Designing a minibinder for arsenate reductase

Target, arsenate reductase from Alphaproteobacteria: MILYGIKTCDTCRKALKALAAAGHKVRFHDVRAVPLGPDDRSRLIEALGDAIVNRASATWRGLPPEARTGTTDALIAAHPTLMKRPVIDTGRAIHLGWGADVQAALLQ

Starting binder: GPPIVNVKEMMDLVFNVVQDHKKARKELKKVQKQYGEGIDLEQYMEMRRKVMAIAIKNEGDELEVAEVFDVMEKLAKEAVEAAEAARANQ

The predicted pose of the binder on its target:
Amino acid sequence: MILYGIKTCDTCRKALKALAAAGHKVRFHDVRAVPLGPDDRSRLIEALGDAIVNRASATWRGLPPEARTGTTDALIAAHPTLMKRPVIDTGRAIHLGWGADVQAALLQ
Amino acid sequence: GPPIVNVKEMMDLVFNVVQDHKKARKELKKVQKQYGEGIDLEQYMEMRRKVMAIAIKNEGDELEVAEVFDVMEKLAKEAVEAAEAARANQ
Repeated sequence: MILYGIKTCDTCRKALKALAAAGHKVRFHDVRAVPLGPDDRSRLIEALGDAIVNRASATWRGLPPEARTGTTDALIAAHPTLMKRPVIDTGRAIHLGWGADVQAALLQ
Repeated sequence: GPPIVNVKEMMDLVFNVVQDHKKARKELKKVQKQYGEGIDLEQYMEMRRKVMAIAIKNEGDELEVAEVFDVMEKLAKEAVEAAEAARANQ
């Protein structure tokens, strides 16, 4: 199980703690520290589509207009903090966020 | 002084960060009600301090909330510079 996120994100830390307490062995991948490679970006975007981009984020608000018109892949490659977090890959499914549905799926 | 920040825009970004913390969000809404739609530099600094204190007290993503303020300050500086450039070209 891999959790993609950012080290400073409390939601990522809470998710890691809850998953460990539920008995999962989780590897944390900080996408700011180690940018996603092309294969990882392609795999996550294939599963999640444009939903992976946080257009309500400070990163998005701070972008010049021309930068906002890029593909999802280009946006995530250039600006890792645009990625919604956490993204949780169980090896069988890819989950976006830490909402009630994701918690119900992973903490039972 | 003249308004430098739209409070609703700024707080929408803060609430995007503090999504899962009901107590912190309730306190942040109370702070938001203390200010008008546009705030000057002095009001901004006061509001920033209050918002950061709430984030710290409630363990509510203080570093990501600080990034919101960094972006707001960058955008405010860019707007001033653009206005000065426009006047210089008249």

All structures and binding effects described here are predicted by computer, not measured in a laboratory.

1. Problem: Summarise the predicted effect of L13Y+N16H on binding. Solution: Greatly reduced binding. On helix 1 of the starting binder, L13 rests against target A58 and R61, while N16 hydrogen-bonds to target N54 and touches target A56. The variant has no reliable bound structure. The new rings may fit this surface poorly, though neither can be blamed alone.

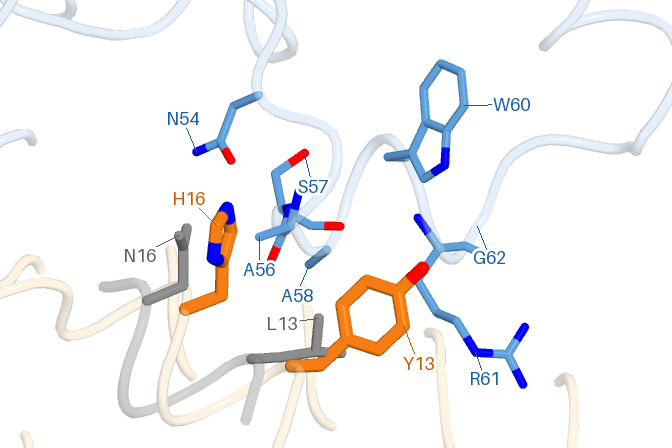
L13Y+N16H overlaid on the earlier pose near target N54, A56, A58 and R61, with old side chains gray, new ones orange and target residues blue. Each close-up shows one of several predicted models, with close polar atoms joined by dashes; some don't hold up in repeat predictions, and the text doesn't count them.

2. Problem: Is binding lost, kept or gained with D20Q+L75I? Solution: It is predicted to decline sharply. Binder loop residue D20 hydrogen-bonds to target T11, and L75 on helix 4 lies against target R61. After the replacements, the binder cannot be placed with confidence. Both look mild, but one removes a charge and lengthens a side chain, and the other moves a branch closer to the backbone.

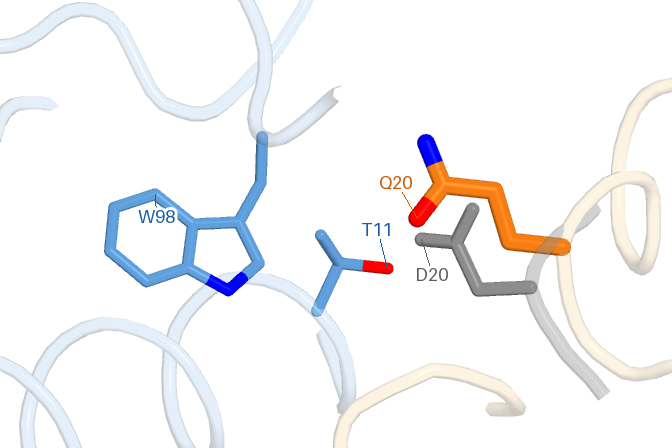
D20Q overlaid on the earlier pose, with target T11 and W98.

3. Problem: If you try H21N+G60A, what outcome do you anticipate? Solution: A predicted improvement. Both positions lie in binder loops. N21 only grazes target K14, as H21 does, while A60 gains a faint touch on target D10 where glycine has no steady contact. Such small differences hardly explain the gain, although alanine may stiffen its loop. This variant becomes the parent sequence, the best so far and the basis for further replacements.

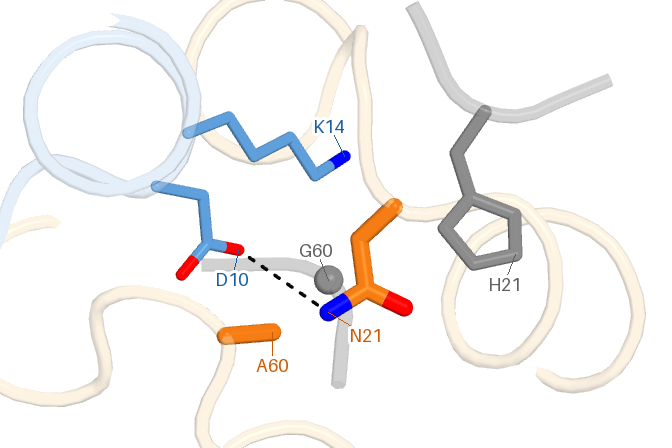
H21N+G60A beside target D10 and K14.

4. Problem: What does N21Y+V68W do to binding? Solution: It greatly weakens predicted binding. In the parent sequence, N21 just brushes target K14, and V68 on helix 4 just brushes target A58. No convincing complex forms with the two aromatics, suggesting that a light contact need not leave room for a much larger side chain.

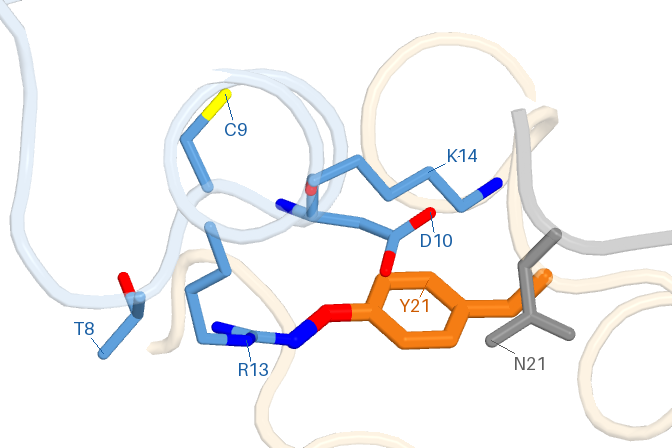
N21Y beside target D10, R13 and K14.

5. Problem: How does D61E+V68T+L75E stack up against the parent sequence? Solution: Far behind it in predicted binding. Binder loop residue D61 hydrogen-bonds to the backbone of target D10, despite their like charges. Glutamate keeps that charge but reaches further, and the other replacements put polar groups where binder V68 and L75 meet target A58 and R61. Altered reach or lost nonpolar contact could explain why no dependable binding position emerges.

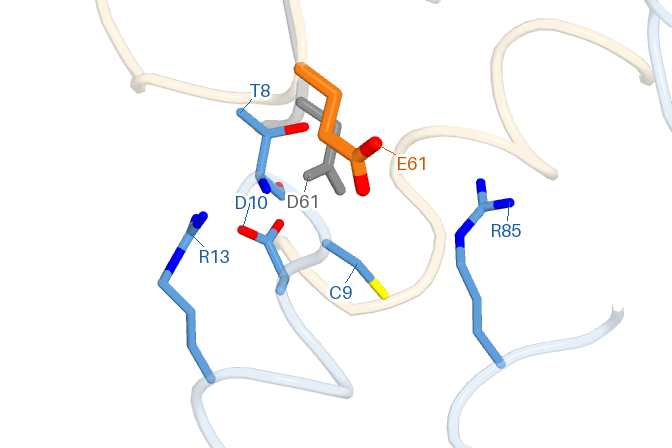
D61E among target T8, C9, D10, R13 and R85.

6. Problem: Summarise the predicted effect of A60S+L63A on binding. Solution: Enhanced binding. Binder position 60 trades a slight contact with target D10 for one with target T8. On helix 4, L63 sits against target T8, whereas A63 only skims target R32. Binder D61 now hydrogen-bonds to target T8, leaving behind target D10 and its like charge. Binder Q19 also gains a hydrogen bond to target T11, and D20 a salt bridge to target K14. Trimming the leucine may let the loop settle more favorably, but this round does not separate the replacements. Both enter the parent sequence.

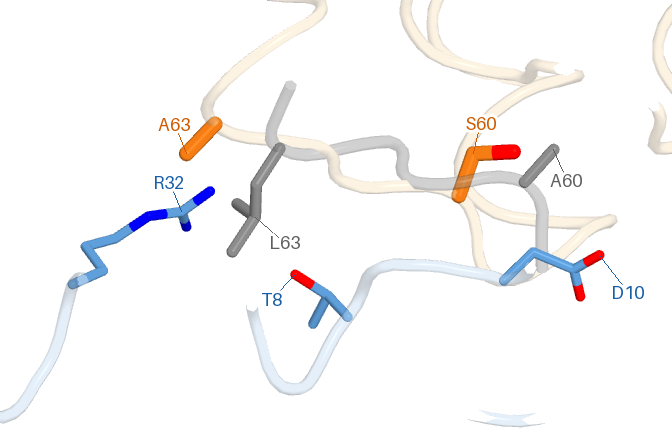
A60S+L63A beside target T8, D10 and R32.

7. Problem: Is binding lost, kept or gained with E9W+D20I+D61L? Solution: Predicted binding falls steeply. Binder E9 on helix 1 forms a salt bridge with target R61, and binder D20 and D61 do the same with target K14 and R32. Hydrophobic side chains cannot supply these charge pairs, a likely reason the variant finds no clear place on the target.

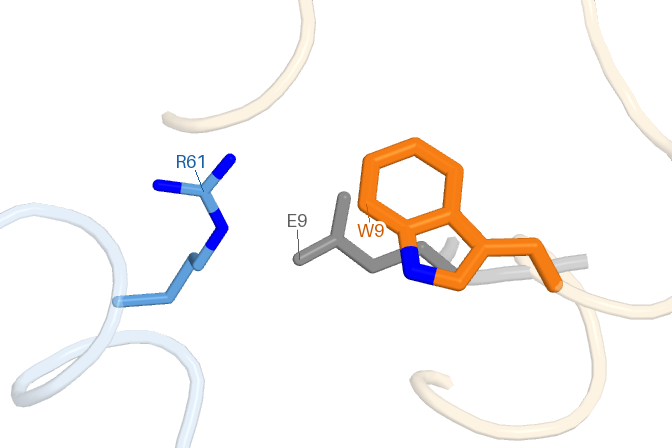
E9W overlaid on the earlier pose, with target R61.

8. Problem: If you try D20F+E67D+K74R, what outcome do you anticipate? Solution: A large predicted decline. Binder D20 pairs with target K14. On helix 4, E67 lies across target A58 and T59 and hydrogen-bonds to the latter, while K74 hydrogen-bonds to the backbone of target G62. The variant's placement is uncertain. Phenylalanine cannot form the salt bridge, and the other two replacements, though they preserve charge, may misalign the hydrogen bonds.

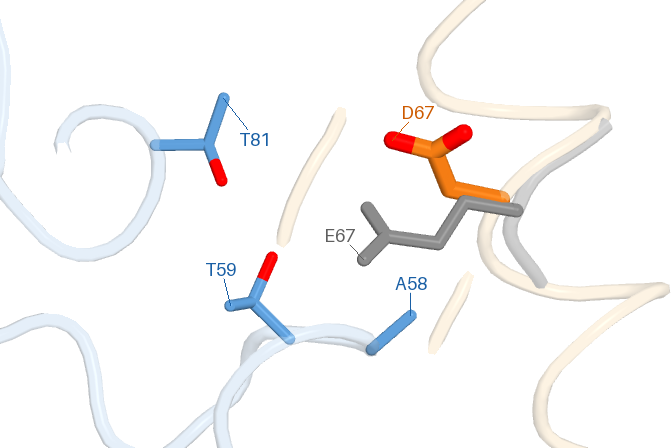
E67D overlaid on the earlier pose, with target A58, T59 and T81.

9. Problem: What does E9Y+V68Y do to binding? Solution: It severely weakens modelled binding. In the parent sequence, E9 pairs with target R61 and V68 nestles against target A58. The variant yields no trustworthy complex, perhaps because a tyrosine ring is too bulky at one or both sites.

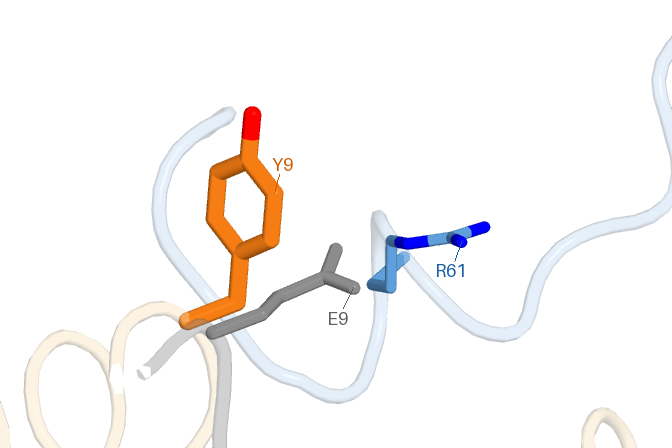
E9Y overlaid on the earlier pose, with target R61.

10. Problem: How does L13P+E64Q stack up against the parent sequence? Solution: Far behind it in computed binding. Binder L13 covers target S57, A58 and R61, and E64 on helix 4 forms a salt bridge with target R85. Proline tends to break helices and glutamine lacks the charge, so either could account for the absence of a well-defined complex.

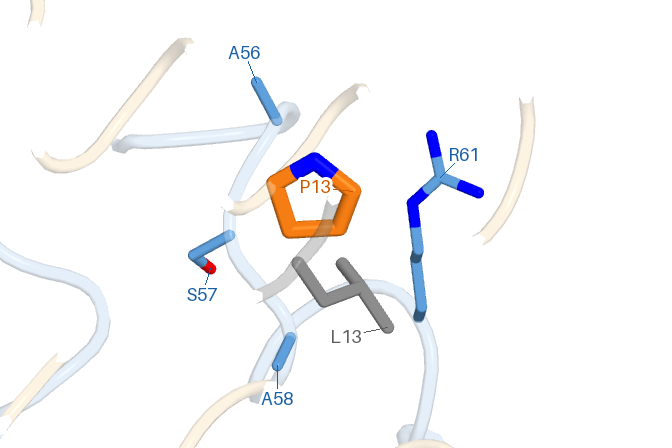
L13P beside target A56, S57, A58 and R61.

11. Problem: Summarise the predicted effect of E59L+A63Q on binding. Solution: Greatly reduced binding. Binder loop residue E59 hydrogen-bonds through its backbone to target R13, and A63 lightly touches target R32. The variant cannot be positioned reliably. A backbone bond needs no particular side chain, so these contacts explain little; renewed bulk at position 63 is one possible cause.

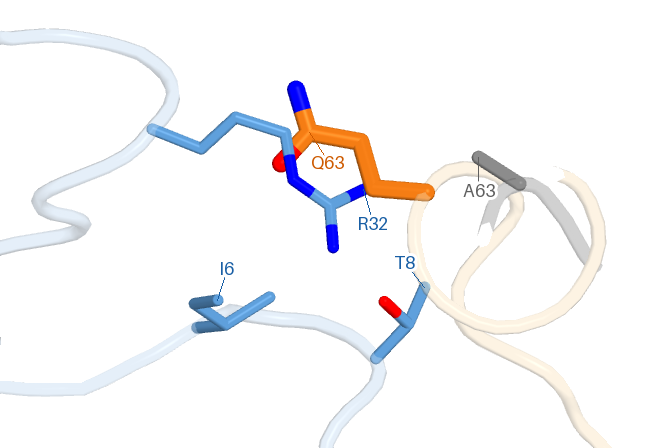
A63Q overlaid on the earlier pose, with target I6, T8 and R32.

12. Problem: Is binding lost, kept or gained with Q19G+E59R? Solution: Predicted binding declines. Glycine at binder loop position 19 loses the hydrogen bond to target T11. Binder R59 gives up the backbone bond to target R13 and merely grazes target D10. Binder D20 gains a hydrogen bond to target T11, but binder L13 and V71 lose touch with target S57 and G62, respectively. Glycine may loosen its loop, and target R13 may repel the new arginine.

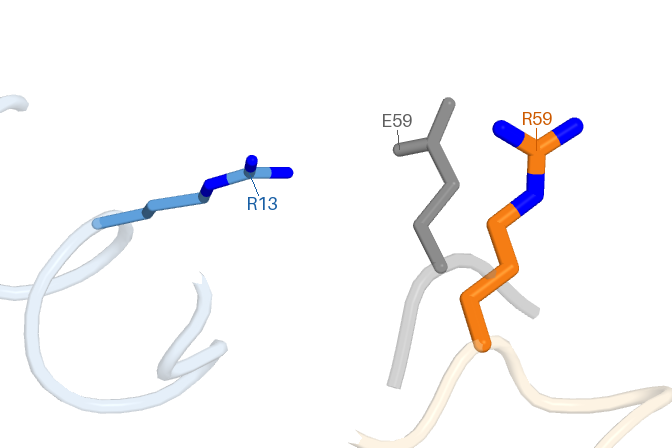
E59R beside target R13.

13. Problem: If you try E9R+E67R, what outcome do you anticipate? Solution: A steep predicted decline. Binder E9 pairs with target R61, and E67 hydrogen-bonds to target T59. With both charges reversed, no credible bound arrangement appears. Binder R9 probably repels target R61, and R67 may fit poorly against target A58 and T59.

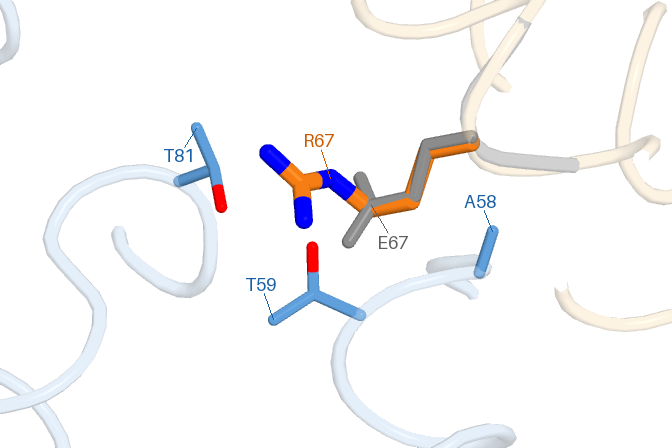
E67R beside target A58, T59 and T81.

14. Problem: What does N16Y+E67S do to binding? Solution: It greatly weakens predicted binding. Binder Y16 keeps the hydrogen bond to target N54 and leans on that residue in place of target A56. Binder S67 hardly reaches target A58 and loses target T59 altogether, while binder E59 loses its backbone bond to target R13. Serine seems too short for this site, though the tyrosine may also contribute.

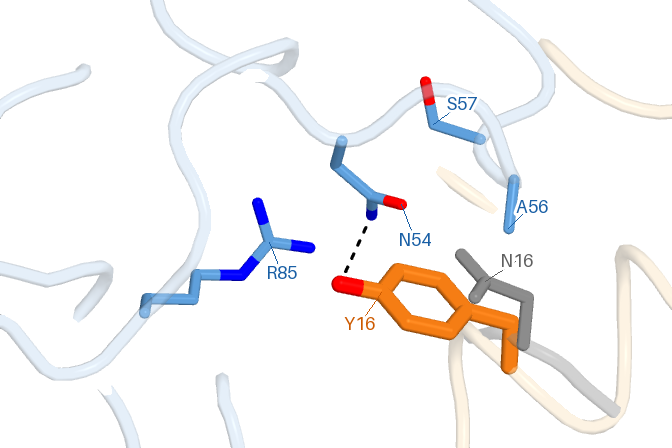
N16Y beside target N54, A56, S57 and R85.

15. Problem: How does E9L+E59Q stack up against the parent sequence? Solution: Roughly level in predicted binding. Binder L9 loses the salt bridge but still lies against target R61, and Q59 keeps the backbone bond to target R13. Binder D20 gains contacts with target T11 and K14, and N21 with target D10, while binder L13 slips off target S57 and A58, and V71 off target G62. Gains and losses may cancel, and the salt bridge appears dispensable here. The parent sequence stays unchanged.

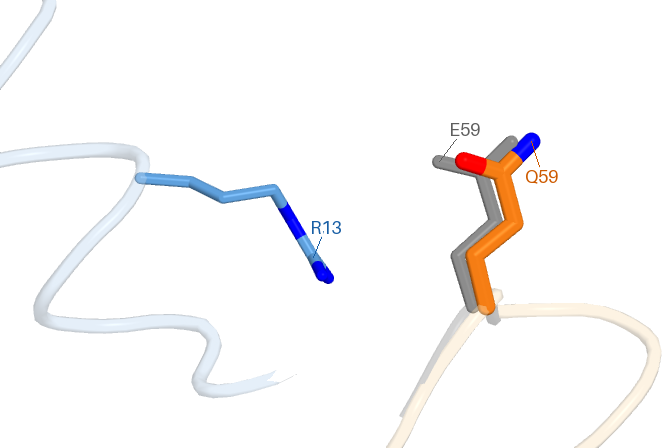
E59Q beside target R13.

16. Problem: Summarise the predicted effect of N16E+N58H+V68A on binding. Solution: Enhanced binding. Binder E16 retains the hydrogen bond to target N54 and the contact with target A56, and now also rests against N54. On helix 3, H58 brushes target R13 where N58 has no steady partner, while binder A68 eases away from target A58. Binder D20 takes over from Q19 in hydrogen-bonding to target T11, and settles against it and target K14. Binder E9 and L13 lose some packing, on target R61 and S57 respectively. A closer fit around binder positions 16 and 20 may explain the gain, but no replacement earns sole credit. All three are carried forward.

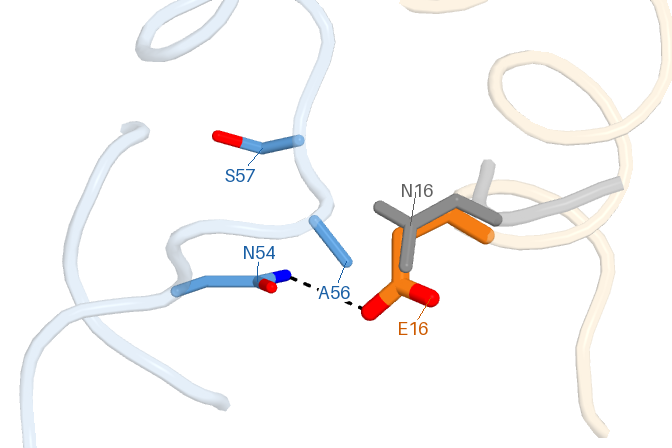
N16E beside target N54, A56 and S57.

17. Problem: Is binding lost, kept or gained with L13N+D61K? Solution: It is predicted to drop sharply. Binder L13 contacts target A58 and R61, while D61 hydrogen-bonds to target T8 and pairs with target R32. The variant has no dependable bound structure, plausibly because asparagine offers less nonpolar surface and lysine brings a positive charge toward an arginine.

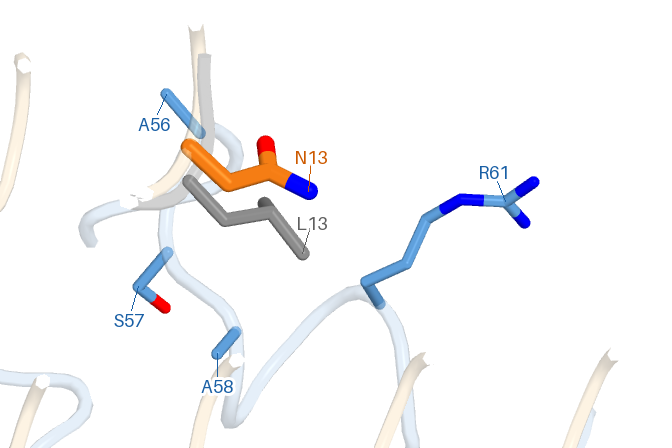
L13N overlaid on the earlier pose, with target A56, S57, A58 and R61.

The best design comes from round 16. It differs from the start by N16E+H21N+N58H+G60S+L63A+V68A and is predicted to bind far better, with a confidently modelled interface.

Final binder: GPPIVNVKEMMDLVFEVVQDNKKARKELKKVQKQYGEGIDLEQYMEMRRKVMAIAIKHESDEAEVAEAFDVMEKLAKEAVEAAEAARANQ

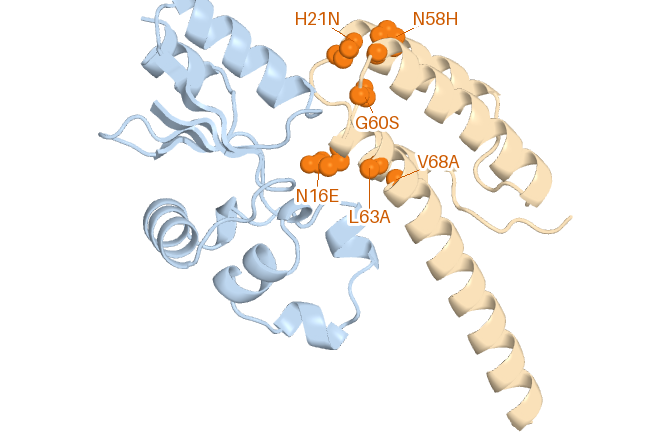
The whole final complex, with the target pale blue, the binder pale orange and side chains that differ from the start as orange spheres.

For this target, the predictions favor acidic side chains facing its basic and polar groups: binder D61 at target R32 and T8, E64 at target R85, and D20 at target T11 and K14. Glutamate also suits binder positions 16 and 67, hydrogen-bonding to target N54 and T59. Aliphatic binder residues L13, V71 and L75 cover the target patch of A58, R61 and G62. Binder K74 bonds to the backbone of target G62, and binder position 9 meets target R61 with either glutamate or leucine. At binder position 59, glutamate or glutamine preserves the backbone bond to target R13.

The predictions also favor small residues at binder positions 60, 63 and 68. They argue against large aromatics at 9, 13, 16, 20, 21 and 68, positive charges at 9, 59, 61 and 67, a shorter side chain at 67, and proline in helix 1. Because every round combines replacements, these preferences for individual positions remain inferences.